The target is a Gnk2-homologous domain-containing protein from Linum tenue. The site is a largely helical surface, bordered by loops, in which glycines lie among hydrophobic, polar and charged side chains. A 66-residue minibinder meets it with its second and third helices. Every structure described here is computed, and every binding outcome is inferred from those structures rather than measured.

Target sequence: MADDMGDFDVVKNATCSSDSADDLGFWMGMTGLLGKLVGETPKHKDKDGGFSYTGNTEFGPKGEATATCVKGKDDVKCGTCVGFAVGRVTKECSGKASGSVELKICQVSFNKK

Starting binder, which serves as the first lead: SPAARRAEELQKQEAEAAKKVSPGNREFVERNIRHAVEEMAGNPAGLAFTLQLKLDALLFYIKKHN

Modelled complex:
Amino acid sequence: MADDMGDFDVVKNATCSSDSADDLGFWMGMTGLLGKLVGETPKHKDKDGGFSYTGNTEFGPKGEATATCVKGKDDVKCGTCVGFAVGRVTKECSGKASGSVELKICQVSFNKK
Amino acid sequence: SPAARRAEELQKQEAEAAKKVSPGNREFVERNIRHAVEEMAGNPAGLAFTLQLKLDALLFYIKKHN
């Protein structure tokens, strides 16, 4: 039973703030940052043996995004999981000021500052 | 490569969609896209993924504000 979930299955559905981020500037910048999480997170092994990366938007209103991958999975699985998580959170939290999603082996969150 | 071809197609789609927003917002979108292409040079798959996210966001904005 505990091993029936796939590595990329959703454990916790996307949680979005009720606040709208109504401007194109925030989302054009945040999508850039979220896209970078996919490639960057697997490069940053943390002390627990997983991966973790936090970045900030470079264009538009300020925002922050974080991805983490659990220990015990390789960098390829980490990047794949983060890609699914980014896709899910952007689809579910489009137009919102913050959002997060948790998959079995990774999580992604973003927030407008 | 297929990823590079996809990224080029997405850039064209974003440029076309950007015509539907104000000139100031269009210029901002164009600058944002150019920055992503420059930043992710050498990573066509990552660029294509990122450009798809941006296109979806732009289309959402246009739909909400039209």
């Amino acid at each position: 039973m505990a091993d029936d979930m796939g590595d990329f299955d959703v454990v916790k559905n996307a949680t979005c703030s009720s606040d709208s981020a109504d401007d194109l500037g925030f989302w054009m910048g945040m999508t850039g940052l979220l896209g970078k999480l996919v490639g960057e997170t697997p490069k940053h092994k943390d002390k627990d043996g997983g991966f973790s990366y936090t970045g900030n938007t470079e264009f538009g209103p300020k925002g922050e995004a974080t991805a983490t991958c659990v220990k015990g999975k390789d960098d390829v699985k980490c990047g794949t999981c983060v890609g699914f998580a980014v896709g899910r959170v952007t689809k579910e939290c489009s137009g919102k000021a913050s959002g997060s999603v948790e998959l079995k082996i990774c999580q992604v969150s973003f927030n407008k500052k | 490569s297929p990823a590079a071809r996809r990224a080029e197609e997405l850039q064209k789609q974003e440029a076309e969609a950007a015509k539907k927003v104000s000139p100031g917002n269009r210029e901002f979108v164009e600058r944002n896209i150019r920055h992503a292409v420059e930043e992710m040079a050498g990573n066509p798959a990552g660029l294509a993924f990122t450009l798809q996210l941006k296109l979806d966001a732009l289309l959402f904005y246009i739909k909400k504000h039209n």

## Round 1: T50H

T50H is predicted to weaken affinity sharply. The binder's T50, in helix 3, only grazes target T31, G32, G35 and K36, and with histidine there the complex has no reliable modelled arrangement. The ring may be too large for a position so near the target helix. The starting design remains the current lead.

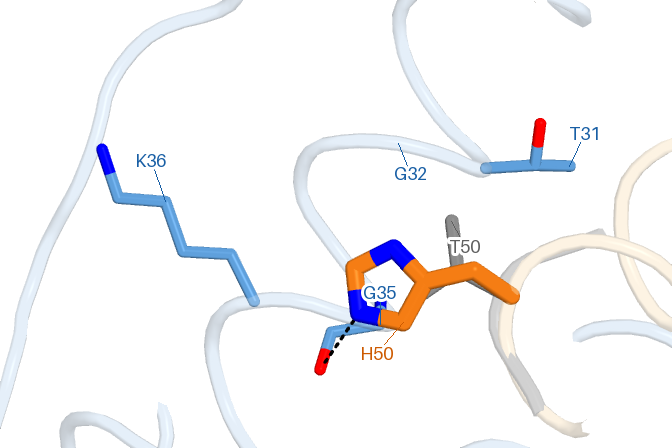
T50H beside target T31, G32, G35 and K36, with the old side chain in gray, the new one in orange and target residues in blue. The close-ups each come from a single predicted structure, whose polar contacts are dashed; the discussion ignores those that don't recur across predictions.

## Round 2: G46V

G46V yields a tighter predicted binder. Glycine at this helix 3 position makes no lasting contact, whereas valine lightly brushes target G35, V38 and G39. Binder M40 also comes to rest against target K36, and binder T50 against target G35. Valine may fill a small gap or stiffen the helix, and the replacement is carried forward.

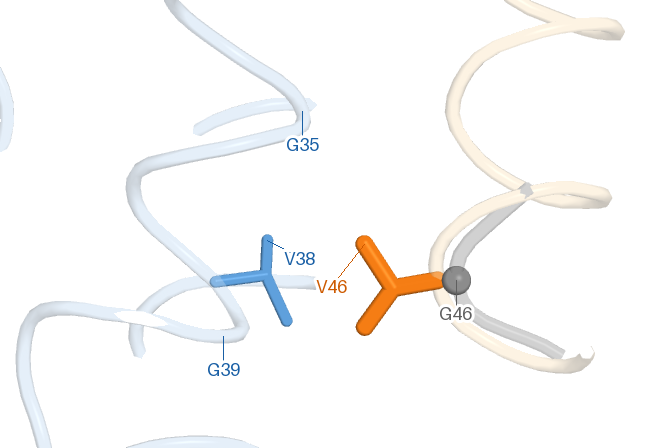
G46V with target G35, V38 and G39.

## Round 3: R31L

Applied to the current lead, R31L is predicted to be about neutral for binding. Arginine and leucine both lie against target F59 from helix 2, suggesting that this contact needs no charge. Binder N32 loses its hydrogen bond to the backbone of target M28 at no evident net cost. R31 is retained.

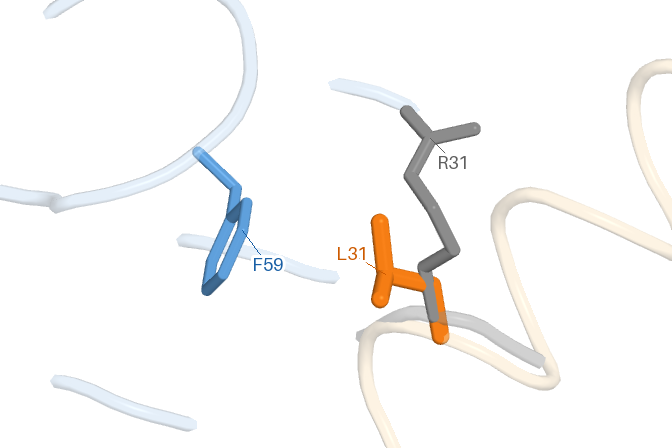
R31L next to target F59.

## Round 4: I33V

Once I33V is made, the binder is expected to grip far more loosely than the current lead. I33, in helix 2, has only marginal contact with target M28, yet the valine variant cannot be placed reliably. So slight a contact does not explain the loss; the missing methyl group may support the binder's own core. Isoleucine stays.

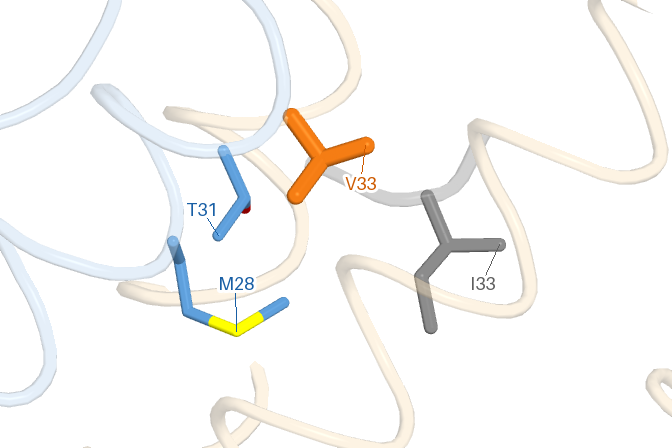
I33V laid onto the earlier design's pose, with target M28 and T31.

## Round 5: K64R

With K64R in place, predicted binding stays roughly level. Near the end of helix 3, either side chain rests against target D22 and forms a salt bridge with it. The shared positive charge appears to make them interchangeable, and the lead keeps K64.

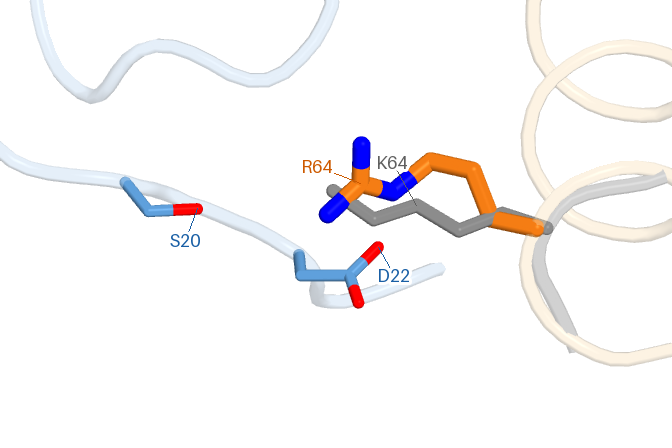
K64R near target S20 and D22.

## Round 6: T50S

T50S is estimated to diminish binding greatly. In the current lead, threonine sits against target G35, while serine only skims target T31, G32 and G35. Serine preserves the hydroxyl but lacks the methyl group, which probably helps threonine fit the shallow surface left by the target's glycines. The replacement is dropped.

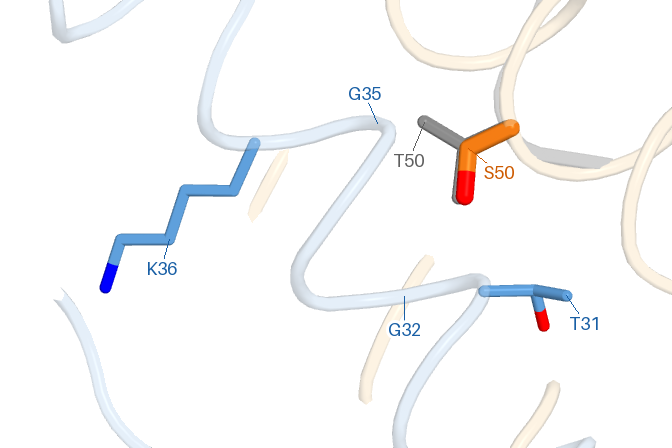
T50S facing target T31, G32, G35 and K36.

## Round 7: N32Y

N32Y weakens predicted affinity by a wide margin. From helix 2, asparagine contacts target M28 and hydrogen-bonds to its backbone; with tyrosine, no dependable binding pose emerges. Since R31L loses the same bond without penalty, crowding by the ring is the likelier cause. N32 is kept.

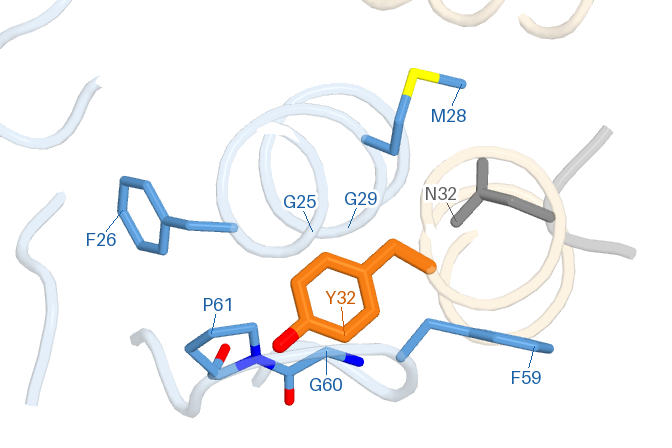
N32Y laid onto the earlier design's pose, among target residues including G25, M28, G29 and F59.

## Round 8: K54M

K54M yields a binder predicted to be roughly equivalent to the current lead. Lysine, in helix 3, lies along target M28 and hydrogen-bonds to that residue's backbone and to target T31. Methionine trades these bonds for packing against target M28, T31 and G32.

Elsewhere, binder H35 gains packing with target E58, and binder T50 with target G32, while binder F28 leaves target M28 and F59 and binder N32 loses its hydrogen bond. The changes may offset one another, and K54 stays.

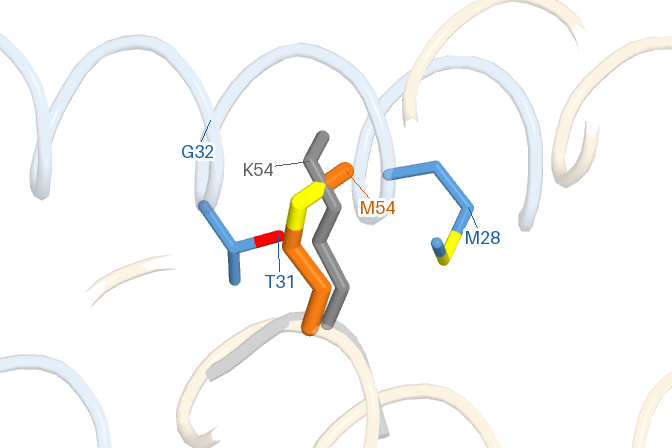
K54M with target M28, T31 and G32.

## Round 9: E14I

E14I is predicted to be beneficial for binding. Neither residue at this helix 1 position touches the target consistently, so contacts do not explain the gain. An effect on the binder's internal packing or overall charge is possible. The current lead now carries G46V+E14I.

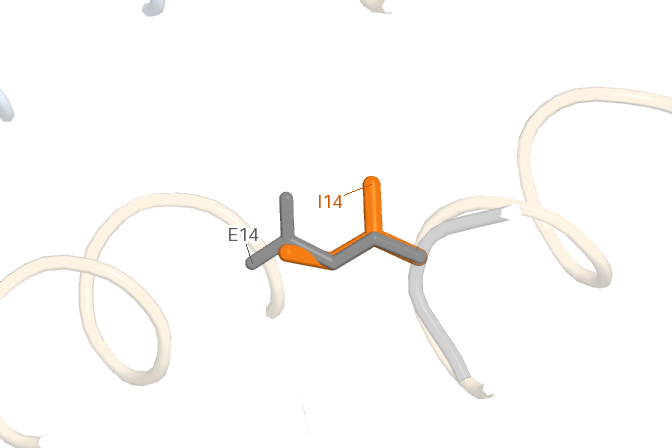
E14I, with no target residue close enough to be drawn.

## Round 10: H35W

Once H35W is made, the modelled grip is looser than the current lead's. Histidine, in helix 2, hydrogen-bonds to target E58 and leans on target F59. Tryptophan spreads over target G32, E58 and F59 without that bond. Binder N32 also loses its hydrogen bond, and binder F60 its contact with target G95. These losses seem to outweigh relief of the like-charge approach between binder E39 and target E58, and H35 is retained.

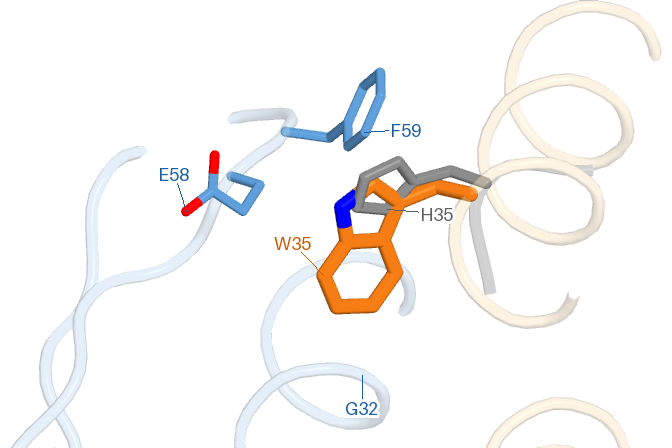
H35W beside target G32, E58 and F59.

## Round 11: F49H

With F49H in place, predicted binding falls. Phenylalanine reaches from helix 3 across target G35, V38, G83 and V86. Histidine keeps only G83, adding a hydrogen bond to its backbone. Although binder L53 gains contact with target L34, and binder A57 with target W27, the smaller polar ring appears poorly suited to this nonpolar patch. F49 stays.

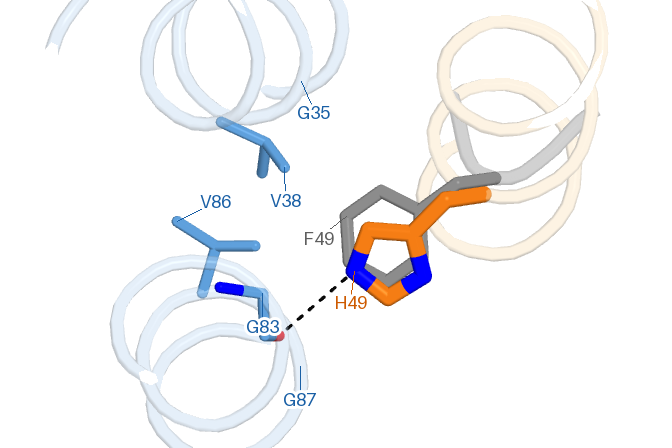
F49H among target G35, V38, G83, V86 and G87.

## Round 12: K54Y

K54Y is estimated to diminish binding severely. Tyrosine meets target M28, T31 and G32 without lysine's hydrogen bonds, but so does the tolerated methionine, which points to the rigid, bulky ring as the difficulty. Binder N32 and H35 also lose their hydrogen bonds, the latter now simply resting against target E58, and binder F49 parts from target G35. The lead is unchanged.

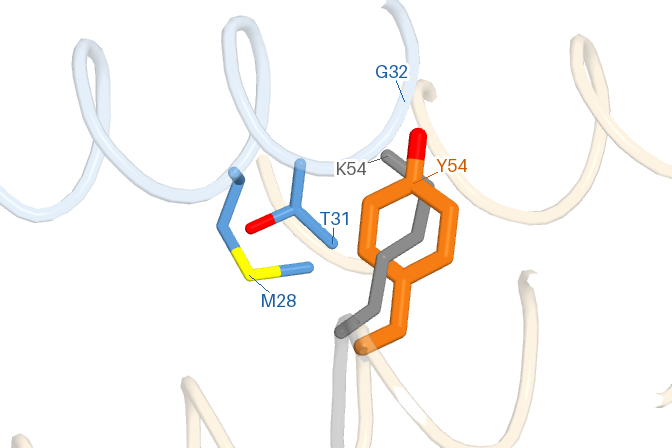
K54Y with target M28, T31 and G32.

## Round 13: K54W

K54W is predicted to weaken affinity drastically. Whereas lysine engages target M28 and T31, the tryptophan variant has no trustworthy pose from which to read contacts. The result fits the inference that this position accepts a flexible chain but cannot house a large ring. Lysine is kept.

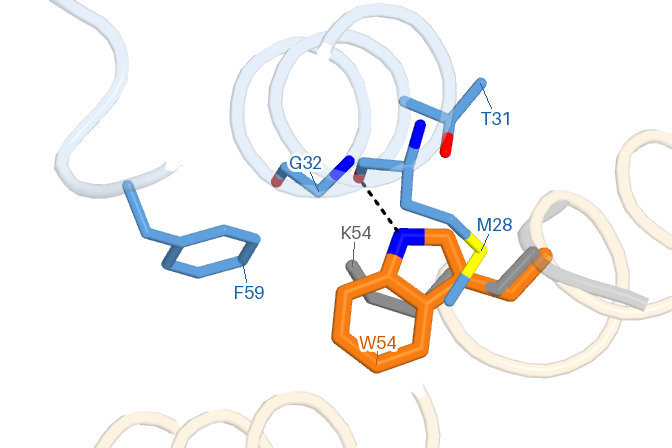
K54W near target M28, T31, G32 and F59.

## Round 14: T50Q

T50Q yields a far looser predicted binder. Glutamine retains threonine's contact with target G35 and adds a hydrogen bond to the backbone of target G32. However, binder M40 leaves target K36, and binder K54 loses its bond to target T31. Taken with histidine and serine, this suggests a close steric fit that larger and smaller residues both upset. T50 remains.

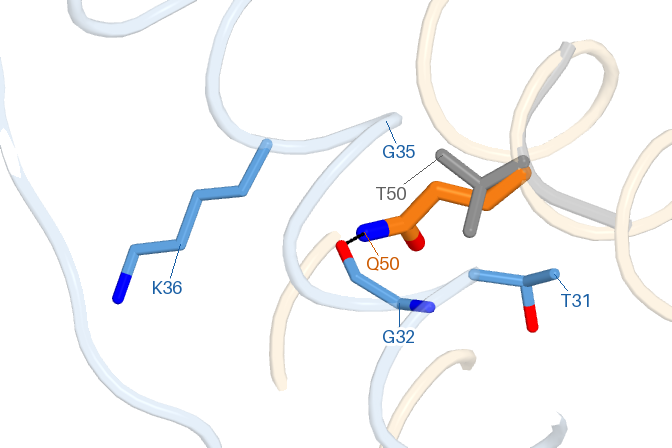
T50Q facing target T31, G32, G35 and K36.

## Round 15: V29I

V29I is predicted to be essentially neutral for binding. Both residues press against target L24 and M28 from helix 2. The patch apparently has room for the extra methyl group but gains little from it, and the lead keeps valine.

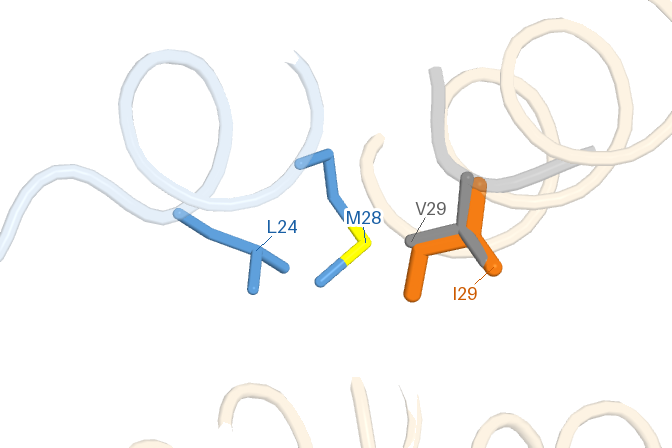
V29I beside target L24 and M28.

## Round 16: L53I

Once L53I is made, the binder is expected to hold the target more loosely. Leucine, in helix 3, spans target T31, V86 and T90, while isoleucine reaches only T31. Binder K54 gains packing with target T31, but binder F60 loses target G95. Branching nearer the backbone probably keeps isoleucine from bridging the two target helices, and L53 is retained.

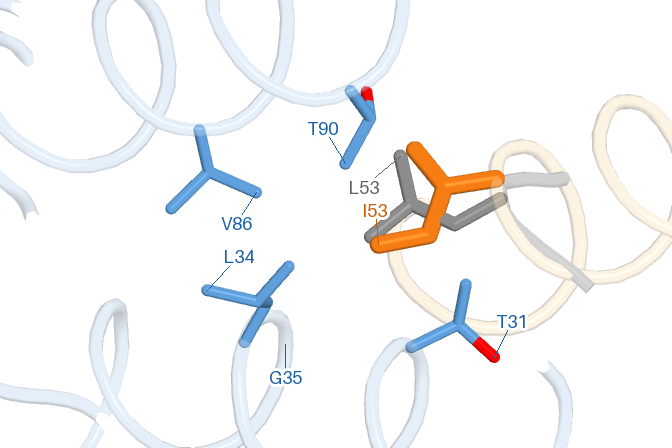
L53I among target T31, L34, G35, V86 and T90.

## Round 17: M40N

With M40N in place, computed binding stays about level. Methionine, in helix 2, lies against target K36, whereas asparagine has no persistent partner on the target. Binder L53 gains contact with target L34 as binder T50 loses target G35. The methionine contact appears dispensable, but the replacement is not adopted.

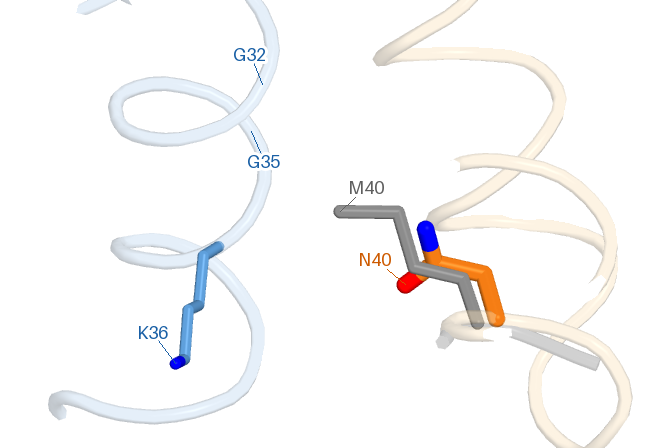
M40N near target G32, G35 and K36.

## The final design and the target's preferences

The best design overall is G46V+E14I, which is predicted to bind far better than the start and has a confidently modelled interface.

Final binder: SPAARRAEELQKQIAEAAKKVSPGNREFVERNIRHAVEEMAGNPAVLAFTLQLKLDALLFYIKKHN

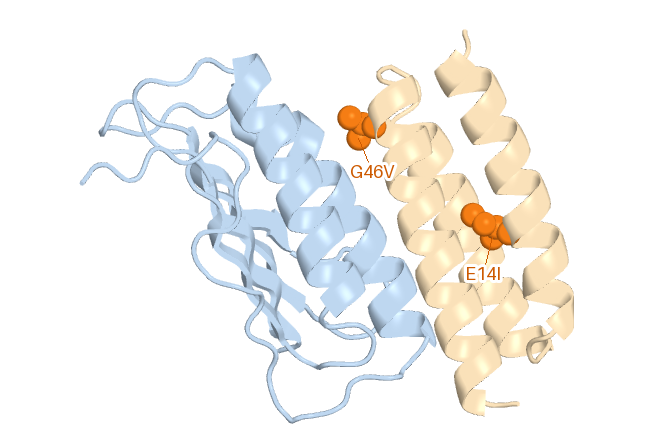
The whole final complex, with the target in pale blue, the binder in pale orange and the side chains introduced by G46V+E14I as orange spheres.

The predictions favor a binder whose helix 3 fits closely against the target's glycine-rich helices. They prefer a nonpolar aromatic ring at binder position 49 for target V38 and V86, threonine at 50 opposite target G35, and leucine at 53 to span target T31, V86 and T90. Binder position 54 suits a long, flexible chain, either lysine or methionine, beside target M28. Valine is preferred to glycine at binder position 46, as is isoleucine to glutamate at 14, away from the interface.

On helix 2, the predictions favor the binder's compact N32 against target M28, its H35 as a hydrogen-bond partner for target E58, and its I33, perhaps as internal support. Binder positions 29, 31, 40 and 64 tolerate the alternatives tried, with 29 remaining hydrophobic and 64 positive. The changes to avoid in the binder are large rings at 32 and 54, tryptophan at 35, a polar ring at 49, a change of size at 50, shortening at 33 and altered branching at 53.